A nanobody against a Flavihumibacter HPt domain-containing protein

The surface our nanobody covers is mostly helical, mixing aromatic and aliphatic side chains with polar ones, with a short loop at one edge. It belongs to an HPt domain-containing protein from Flavihumibacter. Every structure and every effect on binding here is computed rather than measured.

The target: MPVMKTETFDFSAVFDSAYLLEVHDNDLNAIAEIFMTAHEQIINEIHLSKPFAERGDAESLRQRFHRIKPLWGFSGLHYWQQHVQVFEDFCCRKPDRENLKESYHRLIQQMEIGLNLLEMESNRLKNHLH

The starting nanobody: EVQLVESGGGLVEAGGSLRLSCVASGLTPEDVILAWFRQVPGQEREFVSHIFRKEPSPYYADSVKGRFTISRDNAKNAMYLQMNELKPDDTAVYYCAAVDLSSGRRRRYPGRAFWGQGTQVTVSS

In silico complex, binder last:
Amino acid sequence: MPVMKTETFDFSAVFDSAYLLEVHDNDLNAIAEIFMTAHEQIINEIHLSKPFAERGDAESLRQRFHRIKPLWGFSGLHYWQQHVQVFEDFCCRKPDRENLKESYHRLIQQMEIGLNLLEMESNRLKNHLH
Amino acid sequence: EVQLVESGGGLVEAGGSLRLSCVASGLTPEDVILAWFRQVPGQEREFVSHIFRKEPSPYYADSVKGRFTISRDNAKNAMYLQMNELKPDDTAVYYCAAVDLSSGRRRRYPGRAFWGQGTQVTVSS
Repeated sequence: MPVMKTETFDFSAVFDSAYLLEVHDNDLNAIAEIFMTAHEQIINEIHLSKPFAERGDAESLRQRFHRIKPLWGFSGLHYWQQHVQVFEDFCCRKPDRENLKESYHRLIQQMEIGLNLLEMESNRLKNHLH
Repeated sequence: EVQLVESGGGLVEAGGSLRLSCVASGLTPEDVILAWFRQVPGQEREFVSHIFRKEPSPYYADSVKGRFTISRDNAKNAMYLQMNELKPDDTAVYYCAAVDLSSGRRRRYPGRAFWGQGTQVTVSS
């Protein structure tokens, strides 16, 4: 008997599933692609941001993180989107190098949790669709 | 006020086991991710494992997968890390963390990550 494609997916409560389904027109394949793309791009931007954190370049950090903020949002992970916004606002206040680095590392640790959850959900959704 | 208290660390020989505990107080939201991190002095803090209190879906760093098991007891507001087949490279201060995903005010500046004081794990060869 062939494996039947189900019409629904039970998203983890971490994700805003109502938002995801509404914004992506209930297209689970599109959502799966968004999860994979967001995961990859956020990791890359974090990597590229490290030199700016080390030298205390708040404006460059703000600009890099501004680019990843919508990726969290489109993934339905509003908690992390909000924390990126808080960090951008902090950068606008031109903190000294040590305070900037401390705030940056705290954000990176939180984002690592979000990235793990995104990877888990991406895998769950891919398995559901196959 | 949220407080996280780790316990169960100590000195153990390579190949041995330890069970870490993290007891949280003041933590009331159901939407909380509990996590373990570890840190060797002079190095960046390293992710170990996390679990979402609402769902039993644990996640592990590759370096500990198959050796460590995270679990929770929601009634006791506690999280555990069973560490088996310990290696000298597992020597670190282990921190419990909580990420509060508060759903009541999505636009408020947050719920924060909360950290415990850490418990030392030392694995001798």

We number each chain sequentially, without an antibody scheme. Mutations are always on the binder, and each mutant is compared with the best design so far, the parent sequence.

We begin with Phe52→Leu + Arg106→Val. Phe52, in CDR2, rests against target Ala13 and Val14, while Arg106, in CDR3, has no lasting contact. This variant's predicted affinity decreases relative to the parent sequence. Leu52 meets target Leu117 instead, and binder Lys54 stops touching target Ala13, suggesting a looser hold on the edge loop.

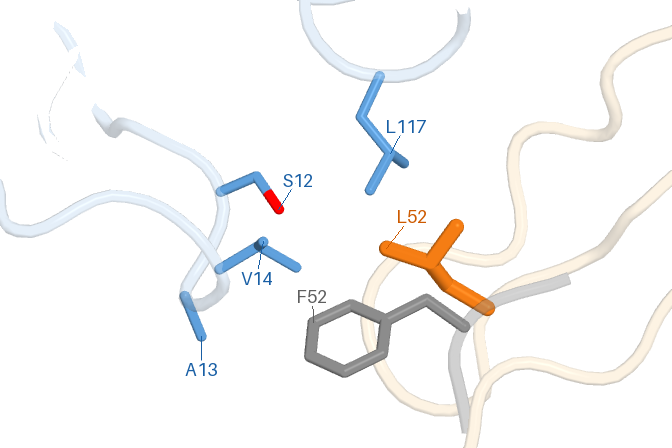
Phe52→Leu, with the old side chain gray, the new one orange, and target Ser12, Ala13, Val14 and Leu117 blue. Only one of the repeated predictions is pictured each time, with dashes for its possible hydrogen bonds; only those that persist from model to model count as bonds in the text.

Next comes Glu55→Asp + Tyr59→Phe, in CDR2. Glu55 hydrogen-bonds to target Ser12 and the Ala13 backbone; Tyr59 lies against target Asn116 and Met120 and hydrogen-bonds to Glu119. For this variant, predicted binding persists about unchanged, and we keep the parent sequence. Asp55 only grazes target Met120, while Phe59 preserves the ring's packing, so those hydrogen bonds seem dispensable here.

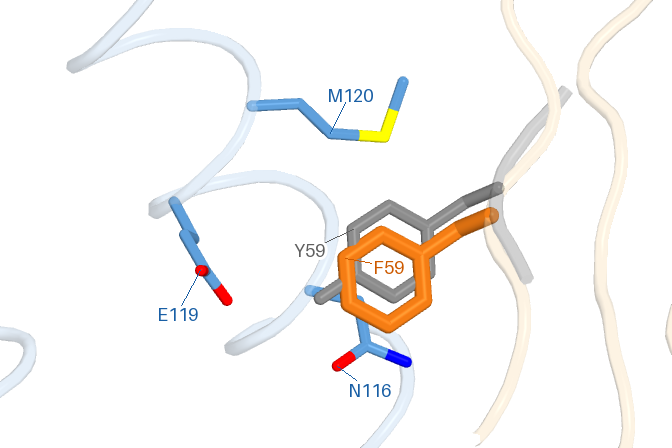
Tyr59→Phe beside target Asn116, Glu119 and Met120.

Now take Glu55→Val + Arg112→Glu + Ala113→Ile. Glu55 bonds to the edge loop; in CDR3, Arg112 brushes target Tyr79 and Ala113 touches target Gln110. Here the mutations raise predicted binding, and we carry all three forward. Val55 meets target Ser12 and Met120, the backbone of binder Glu112 bonds to target Gln110, and binder Ile113 spans target Gln109 and Gln110. Added nonpolar packing may help, though no mutation can be credited alone.

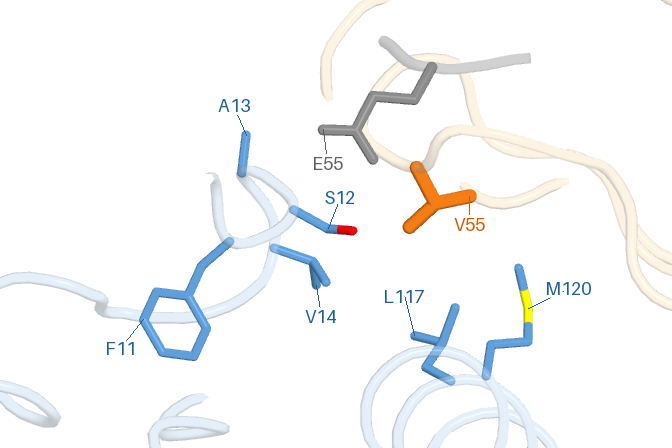
Glu55→Val with target Ser12, Ala13, Leu117 and Met120.

Consider His50→Leu + Leu101→Val. His50, in CDR2, sits against target Asn116 and Leu117, and Leu101, in CDR3, against target Tyr79 and Trp80. Predicted affinity falls far below that of the parent sequence. The mutant cannot be placed reliably, so we can only guess that valine reaches the aromatic pair poorly or that histidine's polar ring matters.

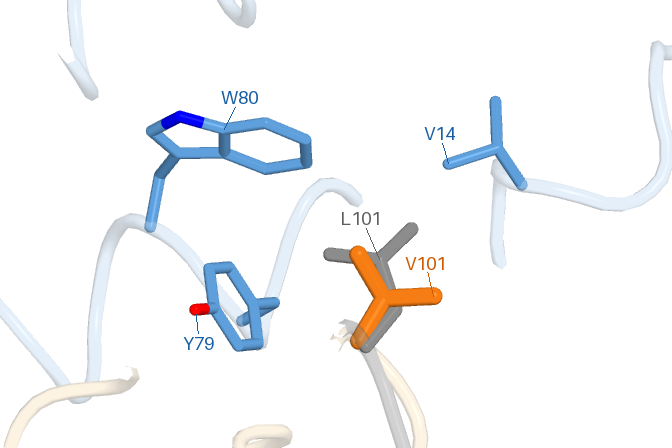
Leu101→Val laid onto the parent's pose, near target Val14, Tyr79 and Trp80.

In Pro56→Leu + Ile113→Arg, we replace a CDR2 proline touching target Arg124 and the isoleucine against target Gln109 and Gln110. For this variant, binding is expected to deteriorate sharply. No trustworthy arrangement emerges. Losing proline may loosen the loop, or arginine's charge may fit poorly where isoleucine packs.

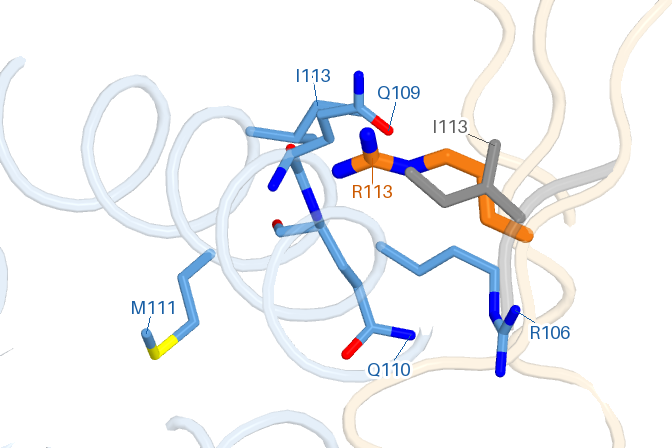
Ile113→Arg laid onto the parent's pose, near target Arg106, Gln109 and Gln110.

What about Phe52→Leu + Tyr59→Lys? Phe52 touches target Val14, and Tyr59 covers target Asn116, Glu119 and Met120. Here the pair greatly lowers predicted binding, leaving the binder's position uncertain. Lysine could in principle pair with the glutamate, but that apparently cannot make up for removing two aromatic rings.

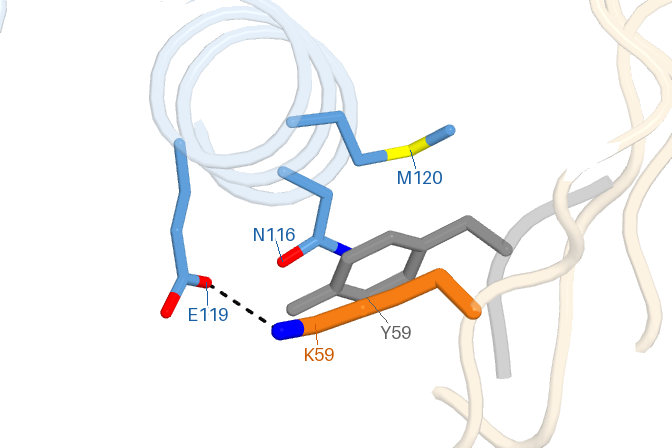
Tyr59→Lys with target Asn116, Glu119 and Met120.

We turn to Val99→Ile + Asp100→Leu, in CDR3, where Val99 leans on target Tyr79 and Asp100 just reaches it. The variant's computed affinity is greatly decreased. We have no dependable structure to explain this; extra bulk or the loss of aspartate's polarity may disturb the loop.

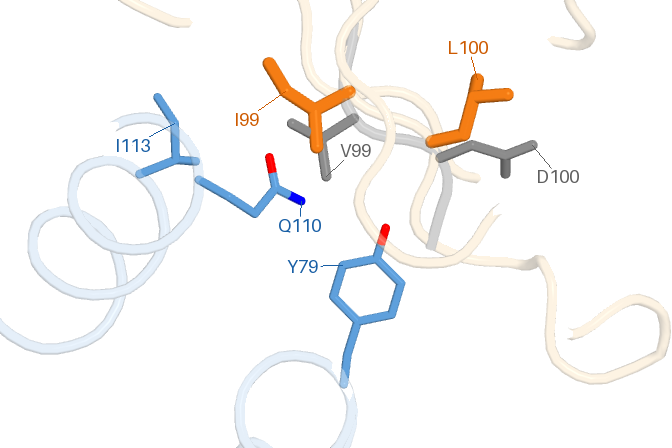
Val99→Ile + Asp100→Leu near target Tyr79, Gln110 and Ile113.

The next mutant is Val32→Ala + Arg107→Thr. Val32, in CDR1, makes no consistent contact, and Arg107, in CDR3, skims target Val86. For this variant, binding is predicted to improve, and it becomes the parent sequence. Ala32 stays off the target and Thr107 only brushes target His83, so the contacts do not explain the gain.

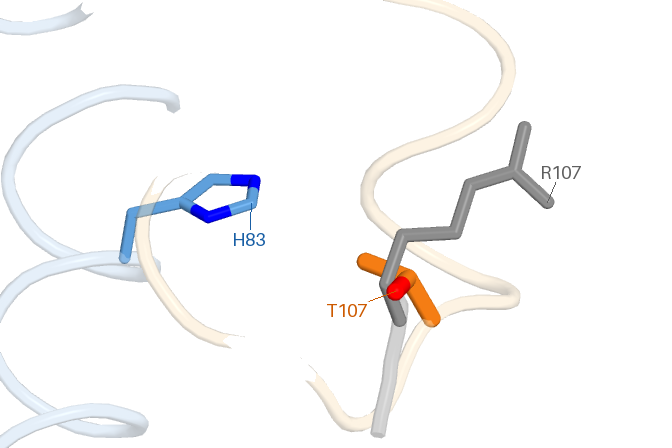
Arg107→Thr beside target His83.

Within CDR3, we try Arg105→Thr + Pro110→Ser + Glu112→His. Arg105 has no regular partner, Pro110 nestles against target Val86, Phe87 and Phe90, and the Glu112 backbone bonds to target Gln110. Here the mutations lower modelled binding steeply. Thr105 reaches target Gln82 and His112 keeps the backbone bond. Ser110 hydrogen-bonds to target Ser103 but leaves Val86 and Phe90, perhaps a poor trade on a hydrophobic patch.

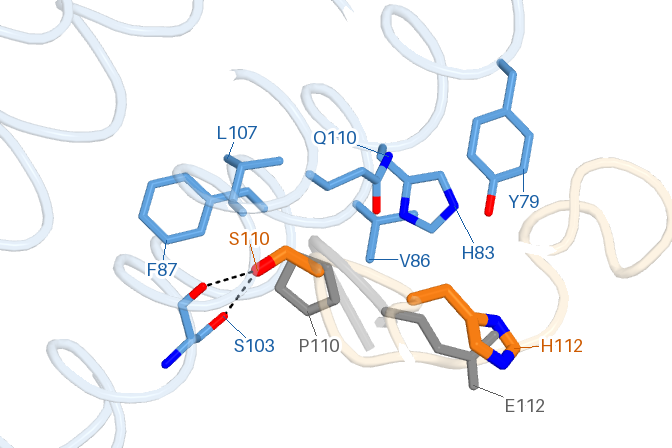
Pro110→Ser + Glu112→His with target His83, Val86, Phe87, Ser103 and Gln110.

Now comes Tyr59→Phe + Gly104→Ile + Gly111→Arg. Tyr59 hydrogen-bonds to target Glu119; in CDR3, Gly104 has no stable contact and the Gly111 backbone bonds to target His83. Predicted affinity drops far below that of the parent sequence. Phe59 loses its hydrogen bond, Ile104 meets target Gln82, and Arg111 adds a backbone bond to target Tyr79, while binder Glu112 releases target Gln110. Since Phe59 was tolerated in another mutant, the glycine replacements are likelier causes, possibly by reshaping CDR3.

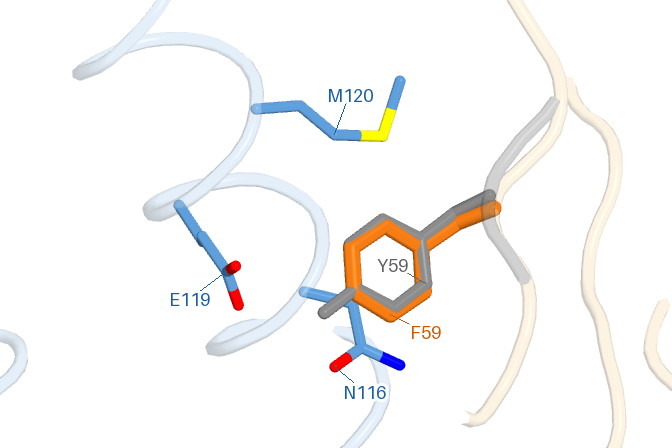
Tyr59→Phe against target Asn116, Glu119 and Met120.

Take Arg105→Gly + Tyr109→Phe, both in CDR3. Arg105 lacks a steady partner, and Tyr109 lightly touches target His83, Val86 and Arg106. Here the pair raises predicted binding, and both mutations are kept. Gly105 grazes target Gln82, Phe109 settles against target Arg106, and binder Thr107 now hydrogen-bonds to target His83. Added flexibility or a less polar ring may let the loop seat better.

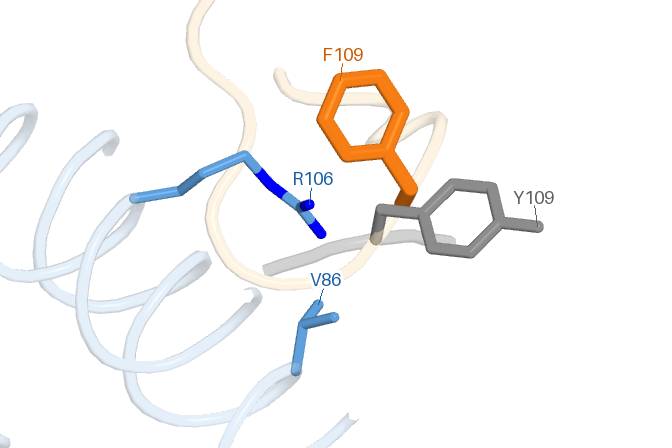
Tyr109→Phe with target Val86 and Arg106.

Next is Phe52→Asp + Leu101→Phe. Phe52 contacts target Val14, and Leu101 contacts target Tyr79 and Trp80. For this variant, computed binding deteriorates severely. Phe101 keeps the aromatic pair and adds target Val14. Asp52 hydrogen-bonds to target Ser12, but binder Lys54 loses its backbone bond to target Ala13. A charge may suit this edge poorly, or the larger ring may shift the fit.

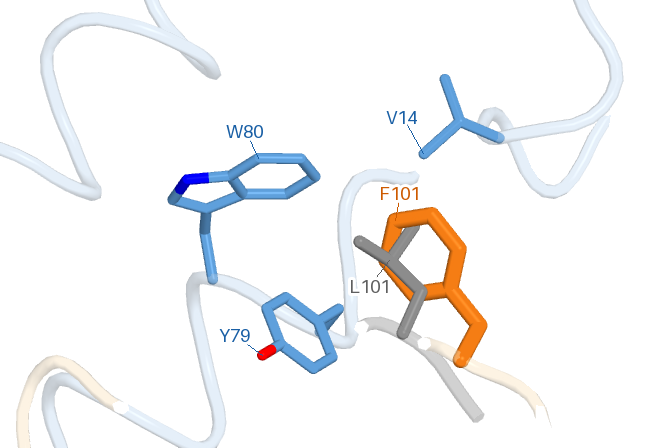
Leu101→Phe among target Val14, Tyr79 and Trp80.

With Lys54→Arg + Glu112→Asp, both charges are preserved. Lys54, in CDR2, pairs backbones with target Ala13; Glu112 lies against target His83 and bonds through its backbone to target Gln110. The variant's predicted affinity is much decreased. Arg54 keeps the same contacts, but Asp112 leaves target His83, and binder Thr107 loses its hydrogen bond there. Glutamate's extra length may therefore matter.

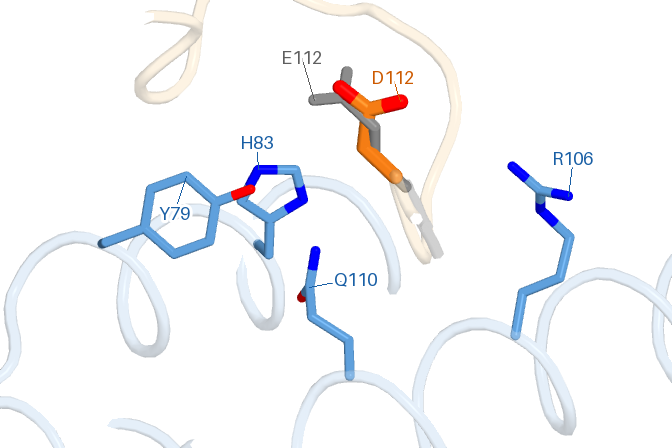
Glu112→Asp near target Tyr79, His83, Arg106 and Gln110.

In Gly104→Lys + Glu112→Lys, we replace a glycine skimming target Gln82 and that same glutamate against target His83. For this variant, binding is expected to deteriorate greatly. Lys104 finds no lasting partner, Lys112 keeps only the backbone bond, and binder Thr107 comes away from target His83. Added positive charge may unsettle a loop that already carries arginines.

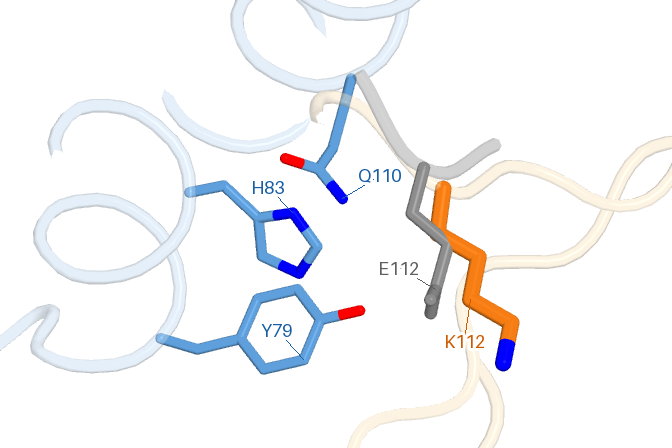
Glu112→Lys with target Tyr79, His83 and Gln110.

Consider Tyr59→His + Asp100→Met. Tyr59 covers target Asn116, Glu119 and Met120, and the Asp100 backbone bonds to target Tyr79. Here the mutations sharply lower predicted binding. Without a credible placement we cannot read new contacts; the smaller ring may cover the helix poorly, or aspartate may help shape CDR3.

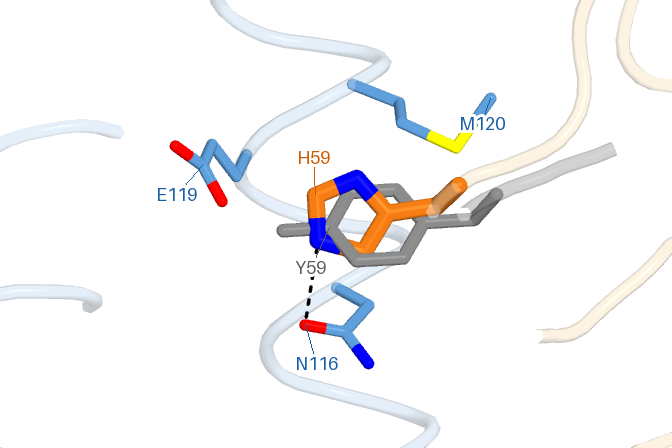
Tyr59→His beside target Asn116, Glu119 and Met120.

The best design, predicted to bind far better than the start, carries Val32→Ala + Glu55→Val + Arg105→Gly + Arg107→Thr + Tyr109→Phe + Arg112→Glu + Ala113→Ile.

Its sequence: EVQLVESGGGLVEAGGSLRLSCVASGLTPEDAILAWFRQVPGQEREFVSHIFRKVPSPYYADSVKGRFTISRDNAKNAMYLQMNELKPDDTAVYYCAAVDLSSGGRTRFPGEIFWGQGTQVTVSS

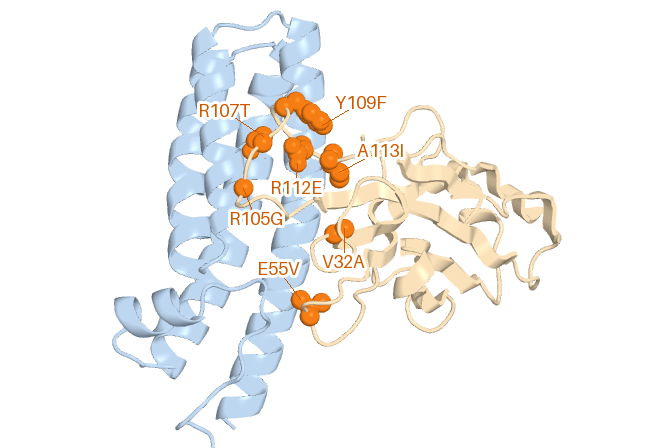
The final complex, with the target pale blue, the binder pale orange, and side chains that differ from the start as orange spheres.

So what does this target want? Since mutations came in groups, each preference is an inference. In CDR2, the predictions favor phenylalanine at 52 against target Val14, a backbone bond from 54 to target Ala13, valine at 55 against target Leu117 and Met120, and a six-membered aromatic ring at 59 over the helix. Binder Ile33, Phe37, Phe47 and Trp115 add packing but remain untested.

In CDR3, they favor aliphatic side chains at 99 and 101 by target Tyr79 and Trp80, threonine at 107 and glutamate at 112 around target His83, and nonpolar residues at 109, 110 and 113 against target Arg106, Phe90 and Gln109. They disfavor combinations that remove the rings at 50, 52, 56, 59 or 110, resize Leu101, make Asp100 hydrophobic, enlarge Gly104 or Gly111, replace binder Glu112, or put arginine at 113.